Design review of a minibinder against an (R)-hydratase

The target was an (R)-hydratase from Alphaproteobacteria.

Target sequence: MAHETHHTITEADIEAFASVSGDYNPLHMDEEFAKGTIFKGRIAHGALTASYISGILGNDLPGPGAIFTDLALQFKRPVRIGDEVIARAEVSEKIEKGARVTLSCKCMVNGKTVVEGQAKVVAPRRKD

Starting sequence of the 63-residue minibinder: SNEDRARLADLKDMLAEYQEMLADAKAKNKHGDPMLEYDIRYAQDQIRETRADIAALKAKMAQ

This is the structural model for those sequences.
Amino acid sequence: MAHETHHTITEADIEAFASVSGDYNPLHMDEEFAKGTIFKGRIAHGALTASYISGILGNDLPGPGAIFTDLALQFKRPVRIGDEVIARAEVSEKIEKGARVTLSCKCMVNGKTVVEGQAKVVAPRRKD
Amino acid sequence: SNEDRARLADLKDMLAEYQEMLADAKAKNKHGDPMLEYDIRYAQDQIRETRADIAALKAKMAQ
Repeated sequence: MAHETHHTITEADIEAFASVSGDYNPLHMDEEFAKGTIFKGRIAHGALTASYISGILGNDLPGPGAIFTDLALQFKRPVRIGDEVIARAEVSEKIEKGARVTLSCKCMVNGKTVVEGQAKVVAPRRKD
Repeated sequence: SNEDRARLADLKDMLAEYQEMLADAKAKNKHGDPMLEYDIRYAQDQIRETRADIAALKAKMAQ
């Protein structure tokens, strides 16, 4: 089982994430500062990109009532304003006792990996 | 496998991207600027990790 979602990164998204997270690092917020870095311009918060995985787990797979127990991600490439991020989670292991599910997670931009790793969740009750 | 070949190609592209970032940072660092030294270290670390991932995948593919 797998699920994908699509997200285009906007300046408004970055401002909202900075406000909610408190992360006002000029690498994300200040184009002149960011132009002087190895990235040559602003990049989105890695955690913003990672948050799309959280959306899949809570909304779609396993869905409402899922409880995160572990999230382990590596940030492989920068994500820039205007990029379309494709987030994907795929079930890689189920432990029926205790309703534990491990999901392989990946975010891609233009067919290239920007984030990858793994999530573990307790799946919601199926018959209550 | 086709999936392993696709992943290897992505990792090789990633390696080349970080190598270009490193070369660019070194070219700009004419005066030993501490901020550019940080950028050089970042690119070097990413190259090291990407080479390790390539090596691991190649070993898997050889089995």

Every structure and every effect on binding described here came from computation rather than experiment.

The first trial, Met14Trp, was predicted to reduce binding relative to the running best, at this point the starting design. Met14, on the binder's first helix, had rested against the target's Lys76 and Arg77, whose long side chains offer a nonpolar surface beneath their charged tips. The tryptophan variant could not be placed reliably on the target. Its rigid rings may have been too large for that space.

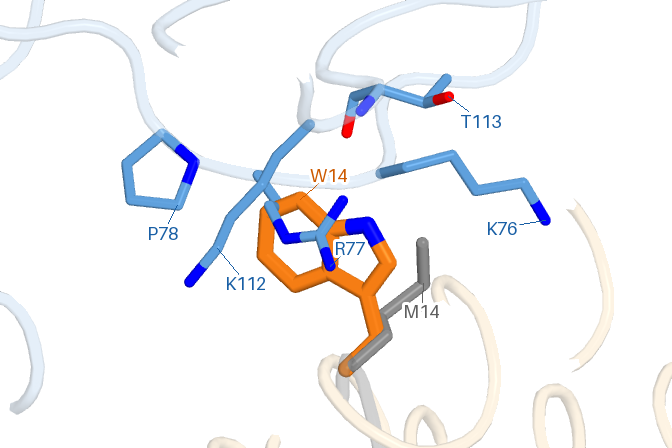
Met14Trp is overlaid on the earlier pose near target Lys76, Arg77 and Pro78, with the old side chain gray, the new one orange and target residues blue. Dashes in these pictures mark polar contacts in a single prediction; the discussion ignores those that don't recur across predictions.

With Asp10Asn/Asp24Asn in place, the binder was predicted to underperform the running best. Both positions lay on the first helix. Asp10 had formed a salt bridge and a backbone hydrogen bond with target Arg77, plus a hydrogen bond with target Thr113, while Asp24 had paired with target Lys40. Asparagine keeps the shape of aspartate without its charge, so lost attraction was a plausible cause, but the variant's pose was uncertain and neither change was tested alone.

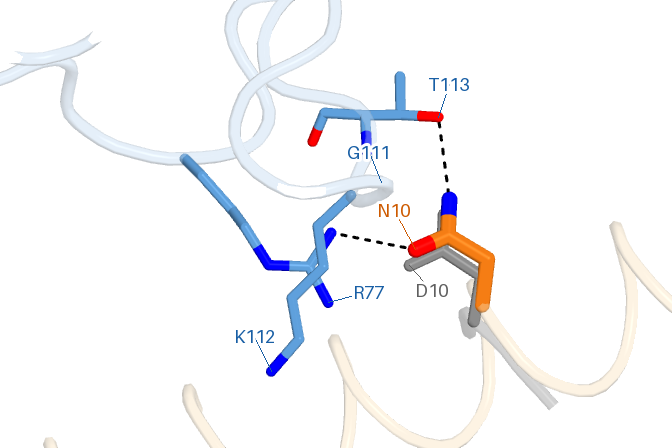
Asp10Asn is shown with target Arg77, Lys112 and Thr113.

Versus the running best, Met14Ile was computed to bind about equally well, and methionine stayed. Isoleucine lay against the same target residues, Lys76 and Arg77. Binder Glu3 also came near the like-charged target Glu90, at no evident net cost. Position 14 thus seemed to accept a medium-sized nonpolar side chain, branched or not, more readily than a bulky aromatic one.

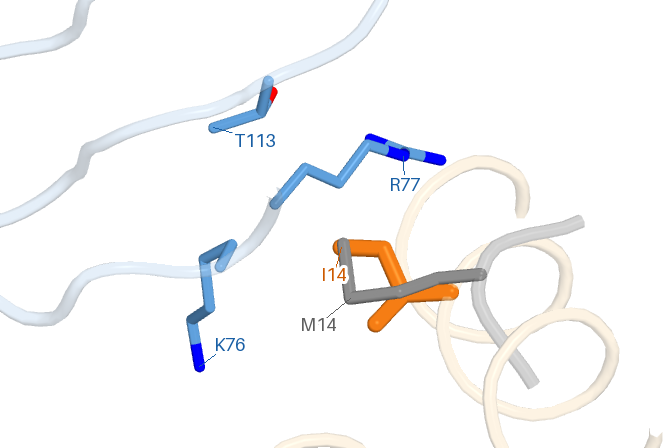
Met14Ile is shown beside target Lys76, Arg77 and Thr113.

The binder bearing Asp10His was expected to hold the target less well than the running best. No dependable pose emerged to show what became of the links to target Arg77 and Thr113. Histidine can form hydrogen bonds, but it is larger than aspartate and lacks the negative charge, which probably made it a poorer partner for the arginine.

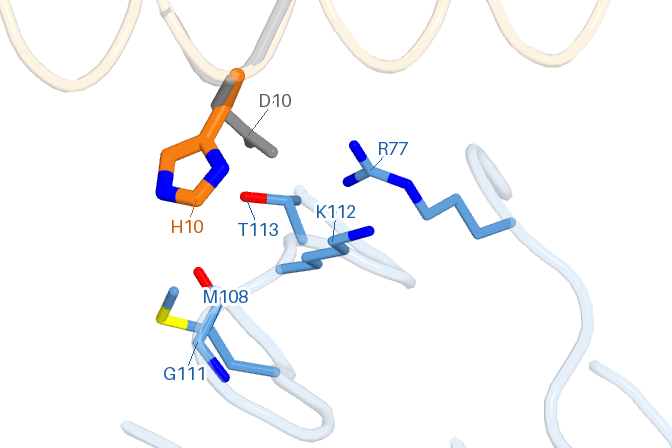
Asp10His is overlaid on the earlier pose near target Arg77, Met108, Lys112 and Thr113.

The predicted effect of Asp10Met/Asp13Glu, judged against the running best, was a reduction in binding. Methionine could not supply Asp10's salt bridge to target Arg77. Asp13, a turn along the same binder helix, had only grazed that arginine, and glutamate preserved its charge. Position 10 was therefore the likelier cause, although the paired changes and an uncertain pose left this an inference.

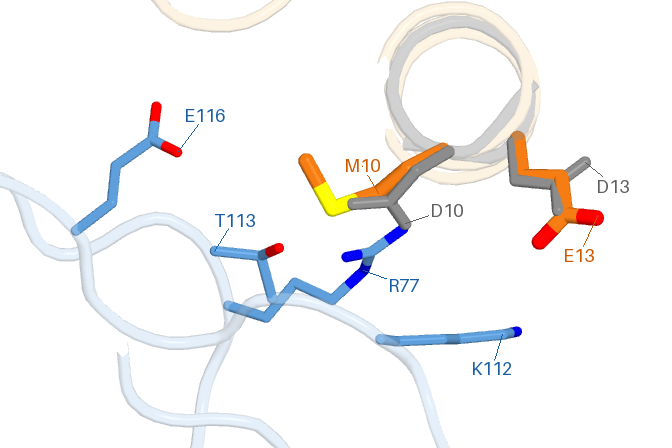
Asp10Met/Asp13Glu is overlaid on the earlier pose near target Arg77, Lys112, Thr113 and Glu116.

With Asp24Glu in place, the binder roughly matched the running best in predicted binding, and the change was not kept. The longer acid preserved the salt bridge to target Lys40, suggesting that this flexible lysine could accommodate either length. Binder Lys28 no longer sat close to Lys40, but separating those positive charges brought no clear benefit.

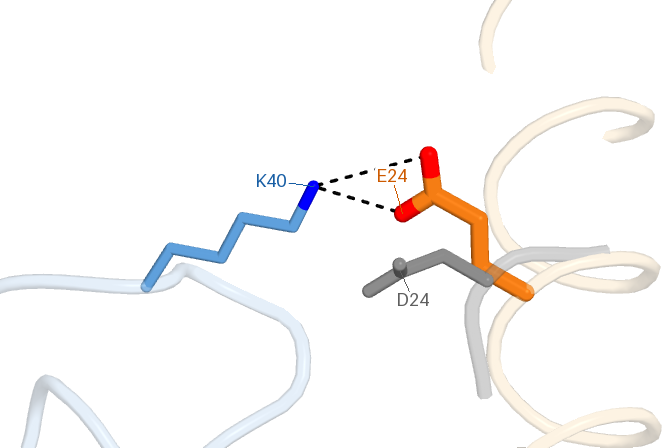
Asp24Glu is shown with target Lys40.

Versus the running best, Asp10Trp was predicted to bind worse. A large, uncharged ring system replaced the acid that had engaged target Arg77 and Thr113, and the model found no trustworthy placement. Every replacement of Asp10, whether small or large, alone or paired, had now accompanied a decline. Loss of the carboxylate was the simplest explanation common to them.

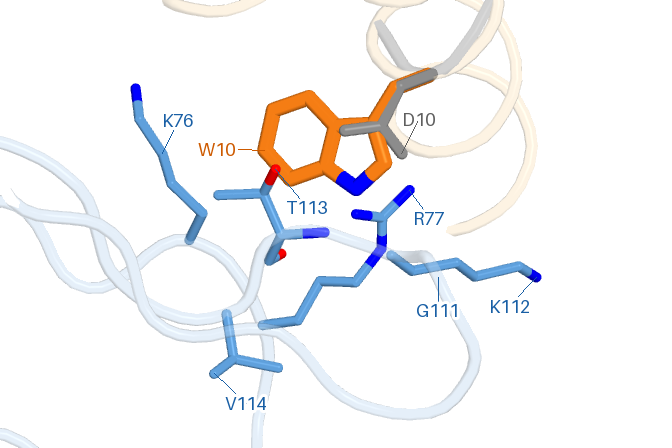
Asp10Trp is overlaid on the earlier pose near target Lys76, Arg77, Lys112 and Thr113.

The binder bearing Asp39Tyr was modelled to stick about as well as the running best, so aspartate remained. On the second helix, Asp39 had touched target Ile38 and hydrogen-bonded to its backbone. Tyrosine gave up that bond but lay against both Thr37 and Ile38 in the target loop. The broader packing may have offset the lost polar contact.

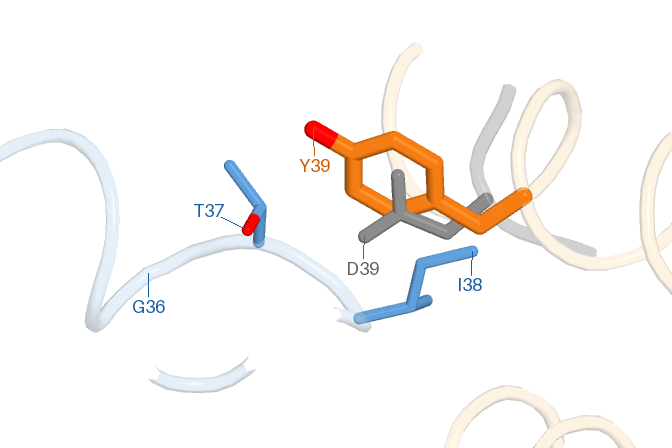
Asp39Tyr is shown beside target Gly36, Thr37 and Ile38.

The computed effect of Met35Leu on binding was neutral, leaving the running best unchanged. Neither side chain made a lasting contact with the target from this second-helix position, so exchanging one nonpolar residue for another apparently left the interface with little to gain or lose.

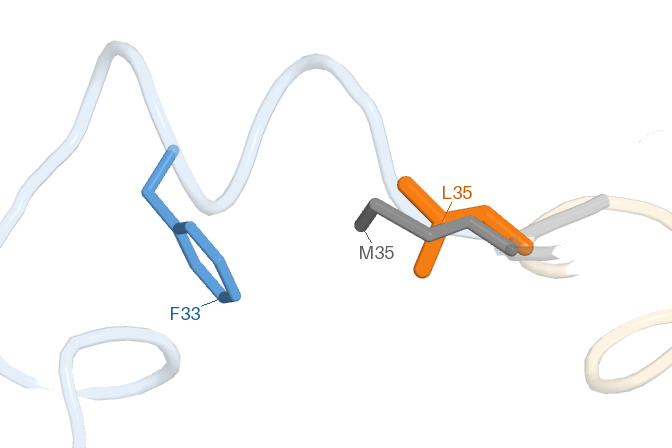
Met35Leu is shown with target Phe33.

With Ala6Val in place, the binder was predicted to match the running best, and alanine was retained. Position 6, early in the first helix, had no stable contact before or after. Valine's extra nonpolar surface seemed to have nothing on the target within reach.

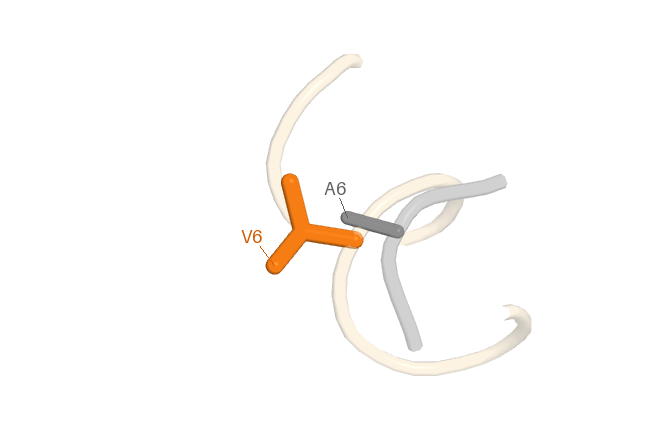
Ala6Val is shown with no target residue close enough to draw.

Versus the running best, Leu36Asp/Tyr42Phe was expected to bind about equally well, and it was not carried forward. Of these second-helix positions, 36 did not engage the target with either residue. Phe42 packed against target Ile38 and Phe39 as Tyr42 had, suggesting that the ring served this nonpolar patch and the hydroxyl was dispensable.

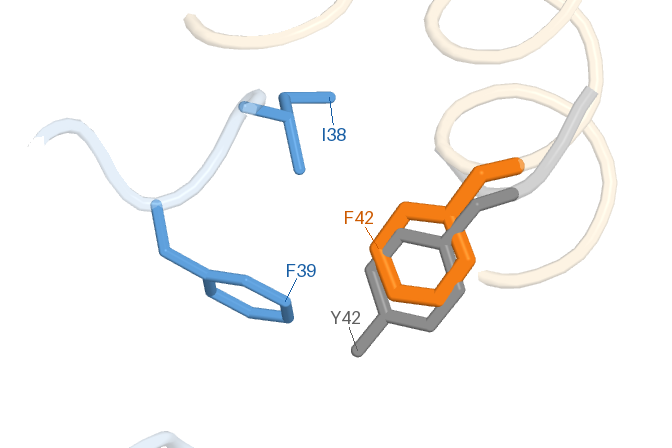
Tyr42Phe is shown beside target Ile38 and Phe39.

The binder bearing Gln46Lys was predicted to grip the target better and became the running best. Gln46, on the second helix, had lacked a steady partner, whereas lysine hydrogen-bonded to the backbone of Phe75 in a target strand. Its greater length probably let its amino group reach the backbone carbonyl. Binder Glu49 also gained a salt bridge with target Lys76.

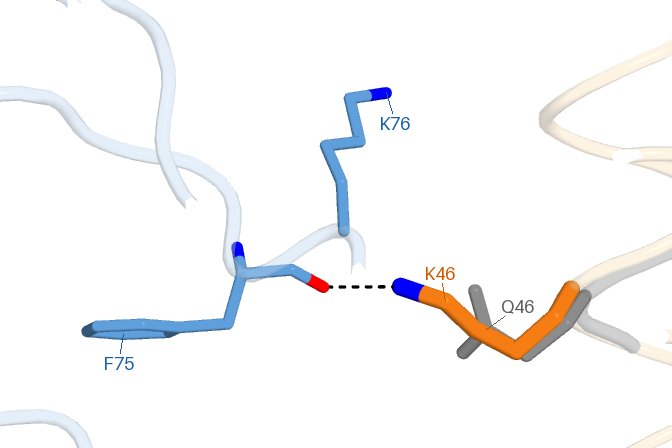
Gln46Lys is shown with target Phe75 and Lys76.

The effect of Lys26Leu on predicted binding, judged against this new running best, was neutral, and the change was dropped. Neither residue at this first-helix position engaged the target. The bridge between binder Glu49 and target Lys76 disappeared without a clear penalty, hinting that it had mattered less to the preceding gain than the backbone bond from Lys46.

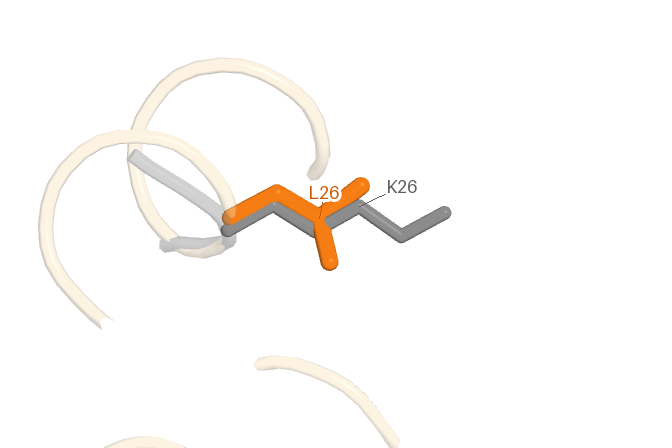
Lys26Leu is shown with no target residue near enough to include.

With Met35Gln/Tyr38Gln in place, the binder was computed to outbind the running best, and both second-helix changes were kept. Gln35 brushed target Gly36 and Thr37, where methionine had made no lasting contact, while binder position 38 had no steady partner either way. Polar side chains may have suited these peripheral positions, but so faint a contact did not explain the gain, and neither change could be credited alone.

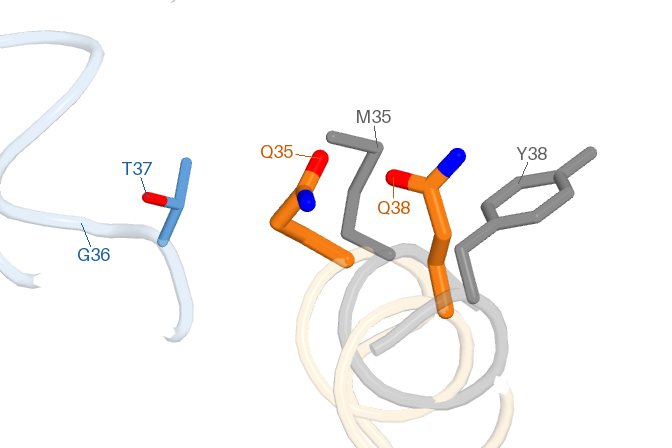
Met35Gln/Tyr38Gln is shown with target Gly36 and Thr37.

Versus the running best, Gln38Tyr/Lys46Gln was predicted to bind far worse. Both changes restored starting residues. Gln46 only skimmed target Phe75 and lost the backbone hydrogen bond, while binder Tyr38, like the glutamine it replaced, made no stable contact. The missing bond probably contributed, though it might not have accounted for the whole of so large a drop.

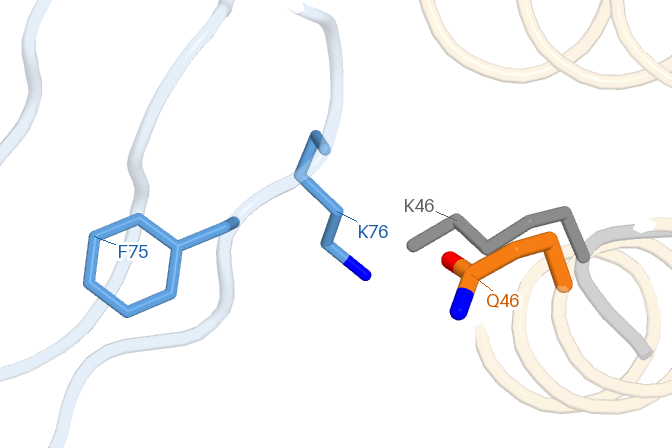
Lys46Gln, from Gln38Tyr/Lys46Gln, is shown with target Phe75 and Lys76.

The binder bearing Gln35Met/Lys46Gln was expected to stick less well than the running best, which again stood. The bond to target Phe75 was lost, along with Gln35's light touch on target Gly36 and Thr37. The two reversions together supported a role for Lys46. The milder decline here hinted that binder Gln38 mattered more than Gln35, although the contacts offered no reason why.

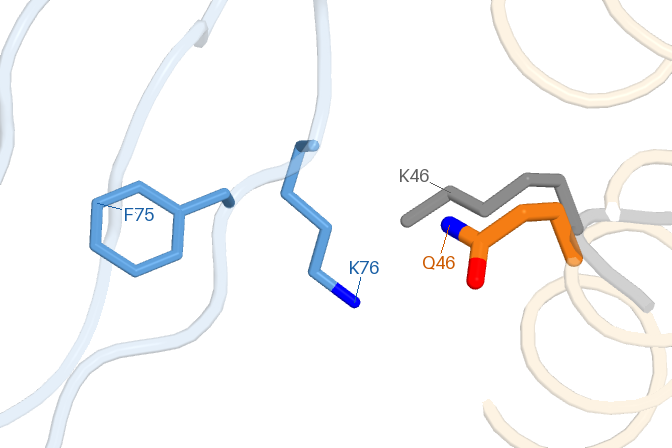
Lys46Gln, from Gln35Met/Lys46Gln, is shown with target Phe75 and Lys76.

The predicted effect of Ala25Val was an improvement in binding, and it joined the running best. Alanine, late in the first helix, had made no consistent contact, but valine reached target Ile38. Its added methyl groups likely extended the nonpolar cover that binder Met21 and Tyr42 already gave that residue. The same substitution had made no clear difference at position 6, where it had no partner.

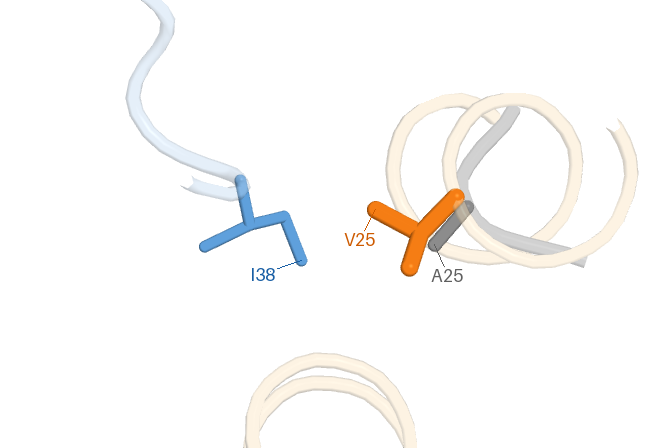
Ala25Val is shown beside target Ile38.

With Ala43Gly/Leu57Ala in place, the binder was predicted to outbind the running best, and both changes were adopted. Each shortened a second-helix side chain. Position 43 still only grazed target Ile38, and position 57 still lacked a steady target contact. The new contacts arose on the first helix, where Asp24 packed against target Lys40 and Lys28 hydrogen-bonded to the backbone of target Lys35. The smaller residues may have let the helices settle differently, but their separate contributions were unknown, and glycine usually costs a helix some stability.

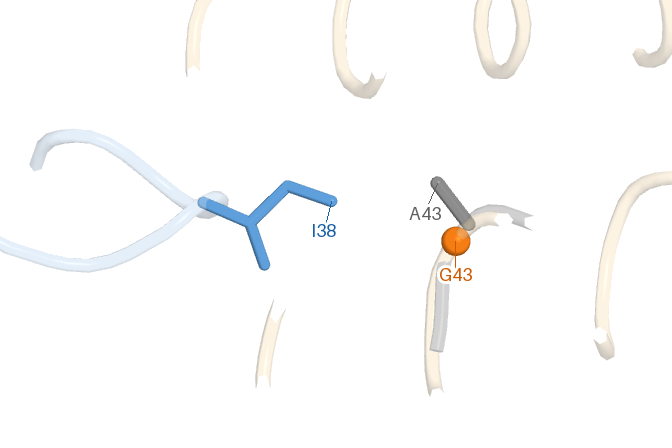
Ala43Gly is shown with target Ile38.

That design was the best overall, carrying Ala25Val/Met35Gln/Tyr38Gln/Ala43Gly/Gln46Lys/Leu57Ala. It was predicted to bind far better than the starting design, and its interface was modelled with confidence.

Final sequence: SNEDRARLADLKDMLAEYQEMLADVKAKNKHGDPQLEQDIRYGQDKIRETRADIAAAKAKMAQ

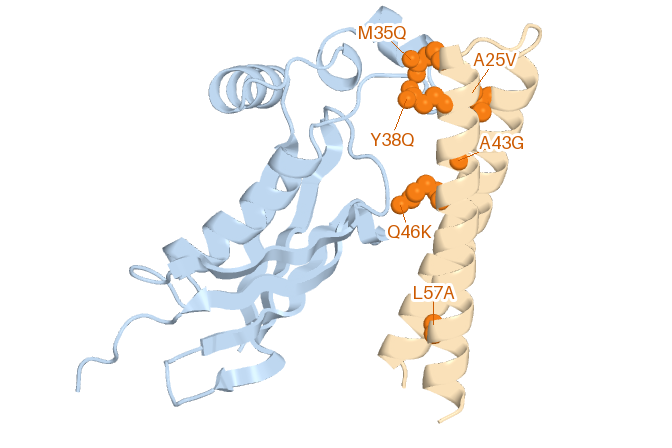
The whole final complex is shown with the target pale blue, the binder pale orange and the side chains that differ from the start as orange spheres.

Taken together, the predictions favored acidic binder residues facing the target's basic side chains. The strongest case was Asp10, against target Arg77 and Thr113. Position 24 could meet target Lys40 with either aspartate or glutamate. The final interface also held salt bridges from binder positions that were never varied: Glu17 to target Arg77 and Lys112, Glu49 and Asp53 to target Lys76, and, with the charges reversed, Arg7 to target Glu116.

For packing, the predictions favored methionine or isoleucine at binder position 14, along target Lys76 and Arg77, and nonpolar cover for the target's Ile38 and Phe39 patch, supplied by Met21, Val25 and an aromatic ring at 42. Position 39 accepted aspartate or tyrosine. They also favored lysine at 46, reaching the backbone of target Phe75. Glutamines at 35 and 38 and small residues at 43 and 57 helped as pairs, for less certain reasons. The changes they argued against were removing the acid at 10, putting a side chain as bulky as tryptophan at 14, and giving up Lys46, especially together with Gln38.